# Nanobody mutations against a pyridoxamine 5'-phosphate oxidase family protein

The target was a pyridoxamine 5'-phosphate oxidase family protein, or possibly one domain of it: MKPREMSRDECEELLAKSRFGRIGLSTGDRPYVLPMSYVYAGGVILLHSGLAGKKLDMARENPFVSFEVDSVEGGRWRSVIASGRVRLSSDAGAKERLFDLFTRGEMGGHAGKAFRREDMVKMPMVIWEIEIEELAGREGVW

Starting nanobody, numbered sequentially and not by an antibody scheme: QVQLQESGGGLVQAGGSLRLSCAASGNIFINDFLGWYRQAPGKEREFVAAINDDGSASYADSVKGRFTISRDNAKNTVYLQMNSLKPEDTAVYYCASIFQNYWGQGTQVTVSS

Predicted structure:
């Protein structure tokens, strides 16, 4: 069977349900793809990295990125590709927002848990915000 | 699914050194911080150090300059090198997957005066 094109609402639903995808980066006509944890909120894809490394260097040189998320349930598959531009930030507010979004519902908050807000904003990370310019999805059967 | 297993704790004299290890399994190293927390008797757990998959590291002020966190991606293992140990470093040390909220069983470090 030919794959069906997903509506924008269906694409956003898949983005919102998943927490794991693949980012596509490039510099000098050389592509690079790697897995990334993420959260979809407010129409943007949010993720993070450390303060140094190949992916961060590439994003600083070329902010155009793509992001792919898929699911396979029984004999059906869905794949969403978001294309757009990434903005990078190390601001405490950006870290705080990302941490709240990633840990929502799983951050049990008892004395035995030590993930405090002040600890979160000290983490040595860069926040990546992908502003989506194109969003397309397909669904099919194997 | 993430499993974390600490090792390397023990008894050491003040001024001495220990190296803790945390073996991680599954896809824990994909874009997550692995870290060390510690808990002394009667106190809350406190942050010690964390390291991202690219080697970026953060330290609590109380251990900065004395402790070094590192990782070996080939072995999926994170290390905490603890130098110039003090009696106040005595605690159970826990390895943690920060964003996935998984904790190891802990390993005891005791620093005698």
């Amino acid at each position: 069977m030919k794959p069906r094109e997903m509506s924008r609402d269906e694409c956003e639903e898949l983005l919102a349900k998943s927490r794991f995808g693949r980012i596509g980066l490039s510099t000098g006509d050389r592509p690079y793809v790697l897995p990334m944890s993420y959260v979809y909120a407010g129409g943007v894809i949010l993720l993070h990295s450390g303060l140094a490394g190949k992916k961060l260097d590439m994003a600083r040189e070329n902010p155009f990125v793509s992001f792919e998320v898929d699911s396979v349930e029984g004999g059906r598959w869905r794949s969403v590709i978001a294309s757009g531009r990434v903005r990078l930030s190390s601001d405490a507010g950006a870290k705080e927002r990302l941490f709240d979004l990633f840990t929502r519902g799983e951050m049990g908050g008892h004395a035995g848990k030590a993930f405090r807000r002040e600890d979160m904003v000290k983490m040595p990370m860069v926040i990546w915000e992908i502003e989506i310019e194109e969003l397309a999805g397909r669904e099919g059967v194997w | 699914q993430v499993q974390l297993q600490e090792s390397g704790g023990g008894l050491v004299q003040a001024g001495g050194s220990l190296r803790l290890s945390c073996a991680a399994s599954g896809n824990i190293f994909i874009n997550d911080f692995l870290g060390w927390y510690r808990q002394a008797p009667g106190k809350e757990r406190e942050f010690v150090a964390a390291i991202n998959d690219d080697g970026s590291a953060s330290y609590a002020d109380s251990v900065k300059g004395r402790f070094t966190i590192s990782r070996d991606n080939a072995k999926n293992t994170v290390y905490l090198q603890m130098n110039s140990l003090k009696p106040e470093d005595t605690a159970v040390y826990y390895c943690a997957s920060i964003f996935q909220n998984y904790w190891g069983q802990g390993t005891q470090v005791t620093v005698s005066s």

All structures and changes in binding described here were computed predictions, not laboratory measurements.

## 1. Asparagine 52 to glutamate

Mutating the binder's asparagine 52 to glutamate, in CDR2, was predicted to be tolerated. Asn52 had rested against target Gly50, whereas glutamate hydrogen-bonded to that residue's backbone and lay against target Ser49. Contacts also shifted elsewhere, with no net benefit, and the starting design remained the baseline.

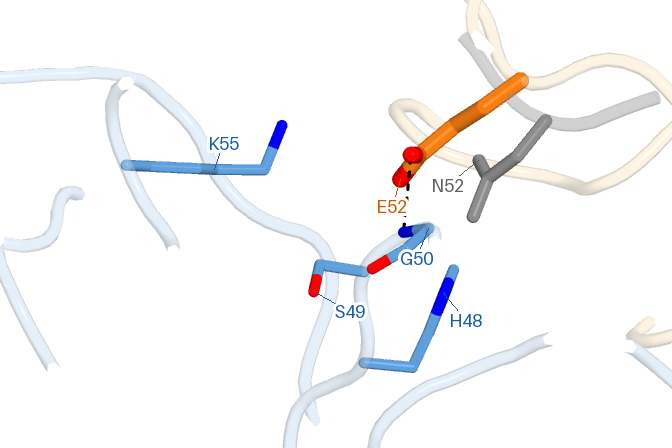
Asparagine 52 (gray) to glutamate (orange), with target His48, Ser49, Gly50 and Lys55 (blue). In every panel, a dashed line is a polar contact in that particular model; a bond that most other predictions lack is treated as absent in the text.

## 2. Asparagine 31 to tyrosine

In CDR1, asparagine 31 to tyrosine left predicted binding about the same and was not kept. The ring settled against target Phe20 and Pro35, and the position's backbone hydrogen bond moved from target His48 to Ser37. Losses may have offset the new packing: binder Ile30 left target Pro35, and binder Ser56 lost its hydrogen bond to target Leu51.

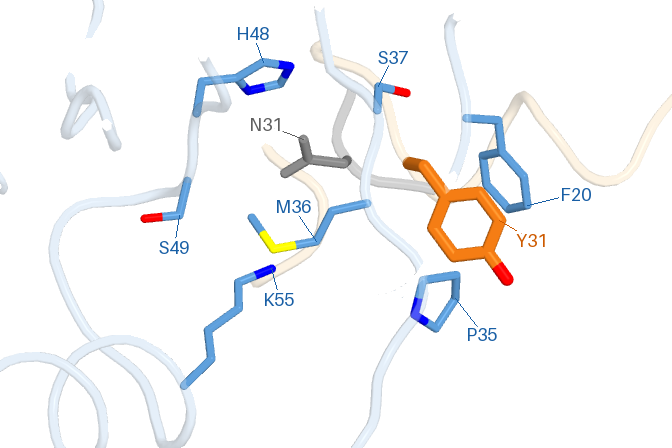
Asparagine 31 to tyrosine, with target residues including Phe20, Pro35, Ser37 and His48.

## 3. Phenylalanine 99 to leucine

Changing the binder's phenylalanine 99 to leucine, in CDR3, was predicted to boost binding. Leucine retained the contacts with target His48, Phe99 and Phe102 but gave up Met125. A smaller, more flexible hydrophobic side chain may have fitted better among the target's rings. This variant became the baseline.

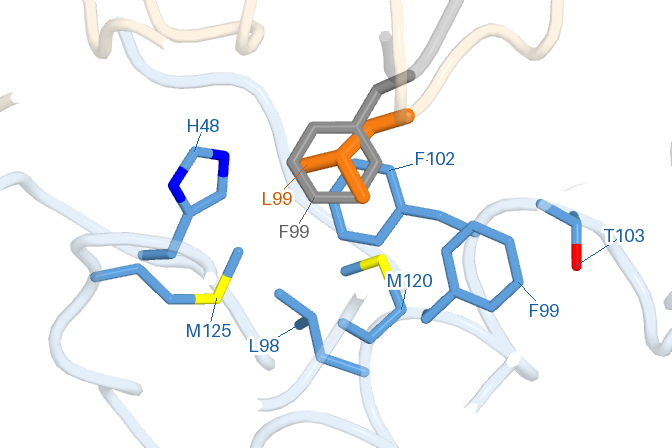
Binder phenylalanine 99 to leucine, with target residues including His48, Phe99, Phe102 and Met125.

## 4. Serine 58 to glycine

The CDR2 mutation serine 58 to glycine was predicted to be advantageous and was carried forward. Both residues only grazed target Lys122 and Pro124. Elsewhere, binder Asp61 gained a salt bridge with target Lys122 and binder Asn101 a hydrogen bond to target Glu106, while binder Ala50 left target Met123. Removing the side chain may have let the nanobody settle differently.

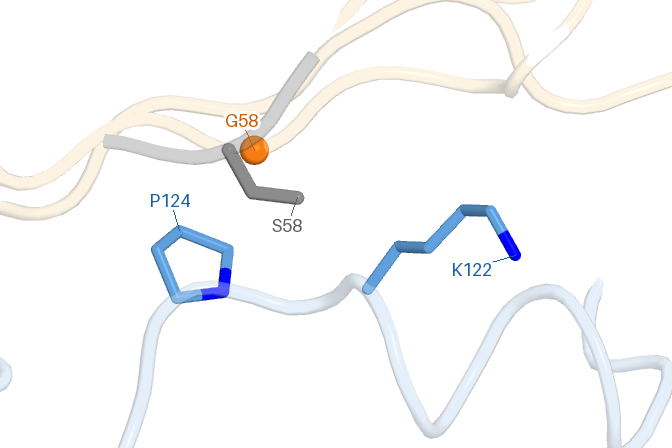
Serine 58 to glycine, with target Lys122 and Pro124.

## 5. Alanine 50 to leucine

Alanine 50 to leucine, also in CDR2, was predicted to diminish binding sharply and was dropped. Alanine had touched target Pro124, and leucine reached Met123 as well. However, binder Asn52 lost its hydrogen bond to the target Ser49 backbone, binder Ser56 its packing against target Leu51, and binder Asn101 its bond to target Glu106. The added bulk probably displaced these other contacts.

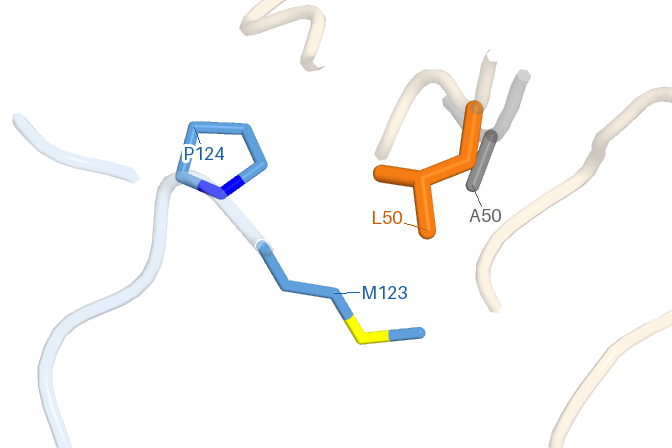
Alanine 50 to leucine, beside target Met123 and Pro124.

## 6. Phenylalanine 33 to leucine

A boost in binding was predicted for phenylalanine 33 to leucine, in CDR1. The ring had contacted target Phe99, Met123, Pro124 and Met125, of which leucine kept only Pro124. Meanwhile, binder Leu99 reached target Met125 and framework Phe47 met target Lys122, suggesting that the smaller residue let its neighbours approach. The mutation joined Leu99 and Gly58 in the baseline.

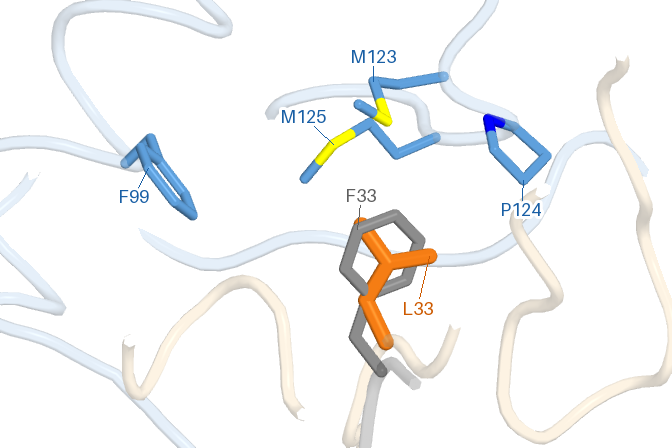
Phenylalanine 33 to leucine, with target Phe99, Met123, Pro124 and Met125.

## 7. Serine 56 to glycine

Serine 56 to glycine, in CDR2, was predicted to be damaging, so serine stayed. It had both touched target Leu51 and hydrogen-bonded to its backbone. Glycine did neither and merely brushed target Pro124, and binder Leu99 lost contact with target Met125. The serine hydroxyl probably helped anchor CDR2 to this target loop.

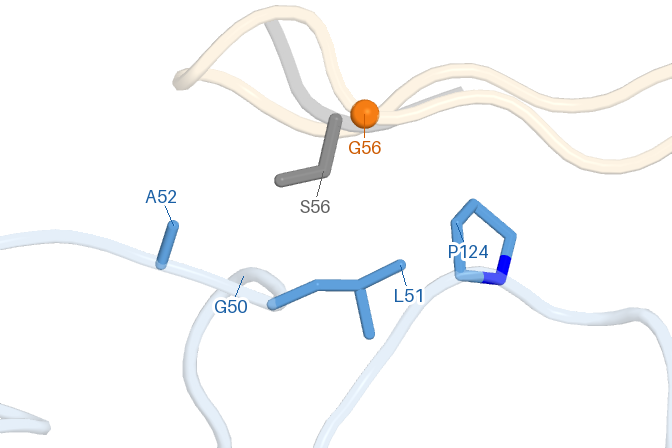
Serine 56 to glycine, with target Gly50, Leu51, Ala52 and Pro124.

## 8. Asparagine 101 to aspartate

In CDR3, asparagine 101 to aspartate was predicted to be neutral. Asparagine had leaned on target Thr103, while aspartate made only glancing contact with Thr103, His110 and Ala111. Neither the lost packing nor the new charge appeared to matter much, and the baseline stood.

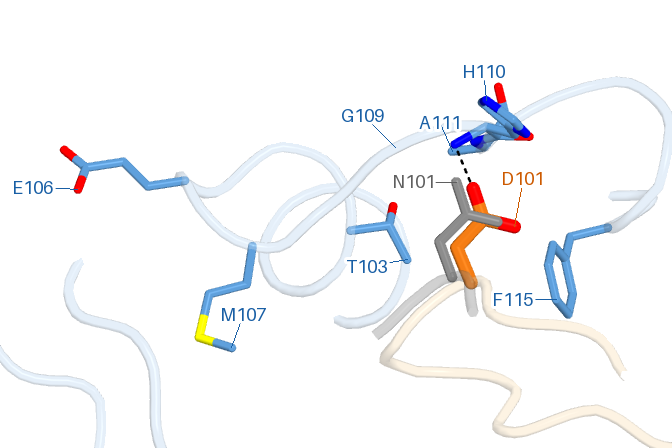
Asparagine 101 to aspartate, with target residues including Thr103, Glu106, His110 and Ala111.

## 9. Serine 56 to tryptophan

Mutating the binder's serine 56 to tryptophan was predicted to diminish binding. The indole spread over target Gly50, Leu51 and Ala52, but the hydrogen bond to Leu51 disappeared. Binder Asn52 also lost its hold on target Ser49 and Gly50, and binder Ala50 left target Pro124. Broader packing apparently could not repay these losses, and the variant was discarded.

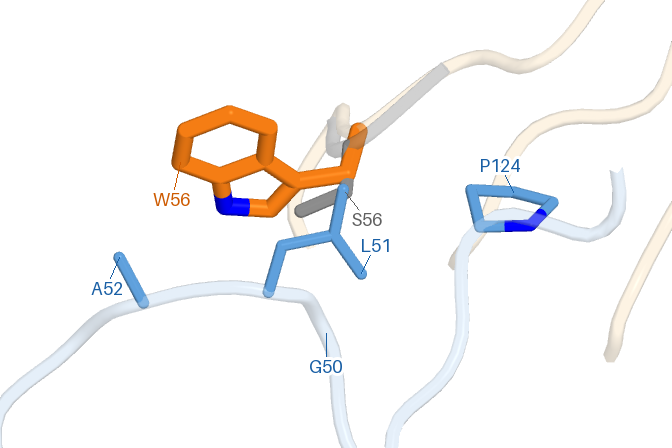
Serine 56 to tryptophan, with target Gly50, Leu51, Ala52 and Pro124.

## 10. Tyrosine 59 to leucine

Tyrosine 59 to leucine, in CDR2, was predicted to be tolerated but was not adopted. Either side chain only skimmed target Lys122, consistent with a position at the margin of the interface.

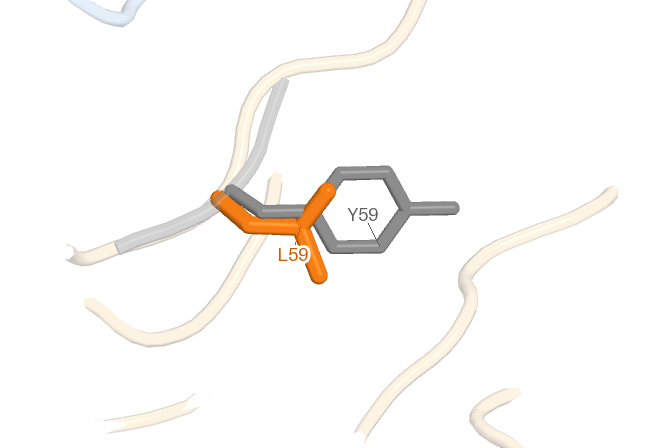
Tyrosine 59 to leucine, with no target residue near enough to be drawn.

## 11. Serine 56 to isoleucine

The variant carrying serine 56 to isoleucine was predicted to be severely damaging to binding and was rejected. Isoleucine still lay against target Leu51 but had no hydroxyl to bond with its backbone. The hydrogen bond from binder Asn52 to target Ser49 went too. A new salt bridge between framework Glu44 and target Lys113 evidently did not compensate.

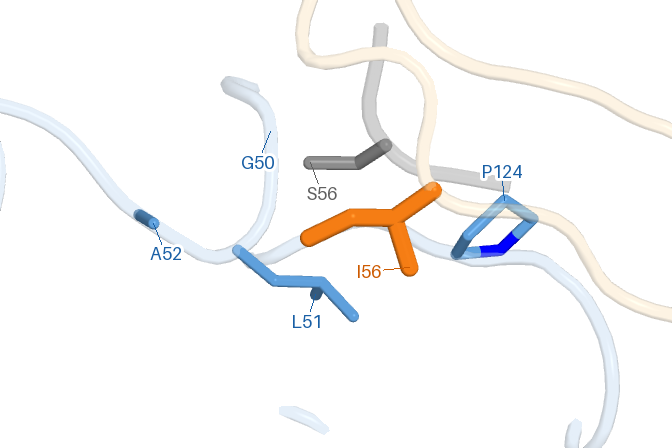
Serine 56 to isoleucine, with target Gly50, Leu51, Ala52 and Pro124.

## 12. Aspartate 54 to glycine

Diminished binding was predicted for aspartate 54 to glycine, in CDR2. Aspartate had sat against target Gly50, whereas glycine made no lasting contact. Binder Asn52 lost its bond to target Ser49, and framework Trp103 separated from target Phe115. Asp54, which was retained, may have helped hold the CDR2 turn in shape.

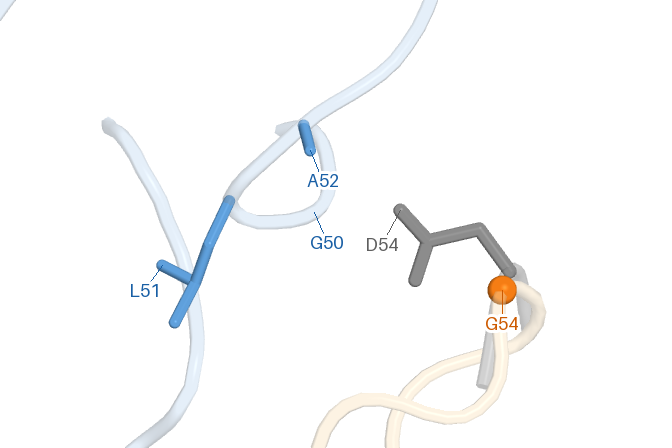
Aspartate 54 to glycine, with target Gly50, Leu51 and Ala52.

## 13. Aspartate 54 to serine

Changing the binder's aspartate 54 to serine was predicted to be damaging, leaving the baseline unchanged. Serine scarcely reached target Gly50 and Ala52. Although framework Arg45 and Trp103 gained contact with target His110, binder Asn52 again lost its bond to target Ser49. A small polar side chain seemed insufficient to support the turn as aspartate had.

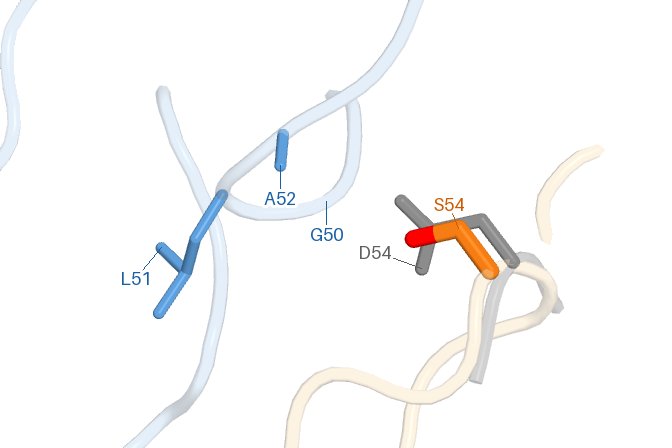
Aspartate 54 to serine, with target Gly50, Leu51 and Ala52.

## 14. Isoleucine 98 to alanine

Isoleucine 98 to alanine, in CDR3, was predicted to be tolerated. Alanine kept the contact with target Phe115 but lost target Phe99. Binder Tyr37 and Leu99 also parted from target Ala114 and Met125, respectively. The contacts did not explain why these losses cost so little. Isoleucine stayed in the baseline.

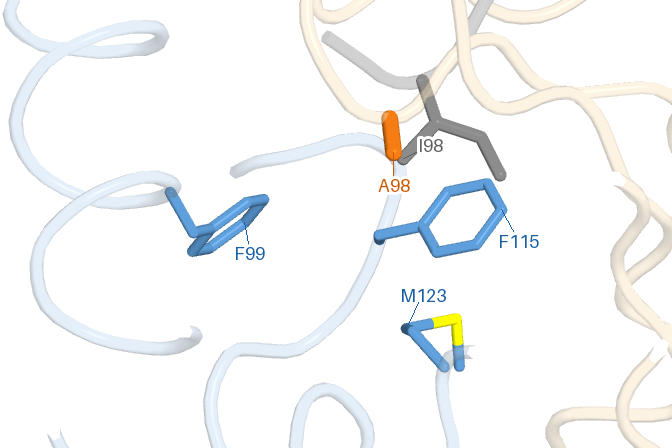
Isoleucine 98 to alanine, with target Phe99, Phe115 and Met123.

## 15. Glutamine 100 to threonine

Essentially no change in binding was predicted for glutamine 100 to threonine, and it was not kept. Neither residue engaged the target consistently, which probably left this CDR3 position free to vary.

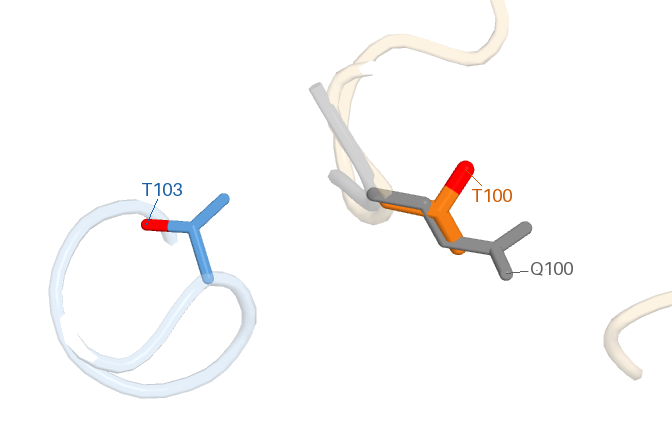
Glutamine 100 to threonine, with target Thr103.

## 16. Serine 56 to leucine

Serine 56 to leucine was predicted to diminish binding greatly and was set aside. Leucine preserved the contact with target Leu51 but not the hydrogen bond. Binder Asn52 disengaged from target Ser49 and Gly50, and binder Ala50 from target Pro124. In CDR1, Phe29 gained target Arg19 and Ser37, and Leu33 gained target Met125, without making up the difference.

Every replacement of Ser56 removed the bond to the target Leu51 backbone, making that the likeliest shared cause. Size alone did not explain the severity, since tryptophan cost less than leucine or isoleucine.

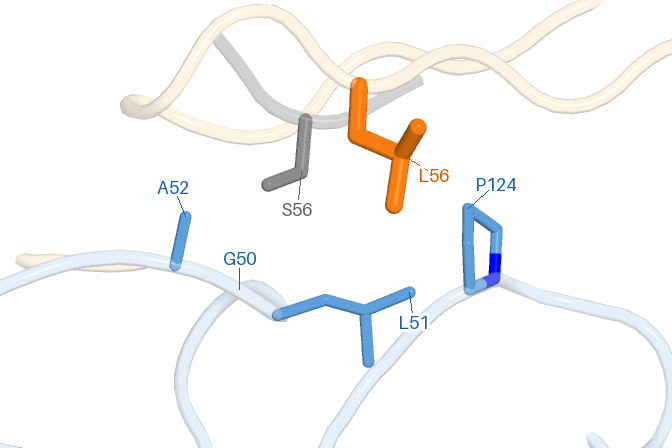
Serine 56 to leucine, with target Gly50, Leu51, Ala52 and Pro124.

## Final design

The best design combined phenylalanine 33 to leucine, serine 58 to glycine and phenylalanine 99 to leucine. It was predicted to bind far better than the starting nanobody, and its interface was modelled with confidence.

Final sequence: QVQLQESGGGLVQAGGSLRLSCAASGNIFINDLLGWYRQAPGKEREFVAAINDDGSAGYADSVKGRFTISRDNAKNTVYLQMNSLKPEDTAVYYCASILQNYWGQGTQVTVSS

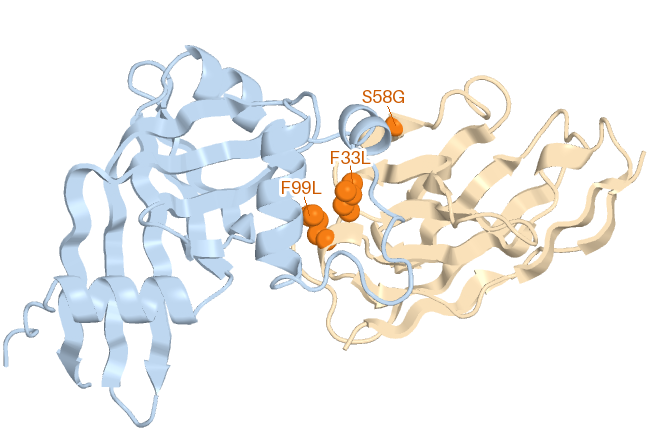
The final complex, with the target in pale blue, the binder in pale orange and the side chains that differ from the start as orange spheres.

## What the predictions favored

On the target's hydrophobic surface, the predictions favored leucine over phenylalanine at binder positions 33 and 99. Leu99 nestled against target His48, Leu98, Phe99, Phe102 and Met125, while Leu33 met target Pro124. Small residues suited the nearby binder positions, with glycine preferred to serine at 58 and alanine strongly preferred to leucine at 50.

Along target Ser49 to Leu51, they favored the original polar CDR2 residues. Ser56 bonded to the target Leu51 backbone, Asp54 rested on target Gly50, and Asn52 bonded to target His48 and the backbones of Ser49 and Pro124. Most damaging variants lost the Ser49 bond, although glutamate at 52 was tolerated in the starting design.

The framework also contributed, though it was never mutated: Tyr37 and Trp103 covered target Ala114 and Phe115, Phe47 met target Asp119, Lys122 and Met123, and Asp61 paired with target Lys122. Binder positions 31, 59, 98, 100 and 101 each accepted the one substitution tried.

Overall, the predictions favored compact hydrophobic side chains beside an intact polar CDR2. They argued against adding bulk at 50, trimming Asp54, or trading the Ser56 hydroxyl for hydrophobic packing.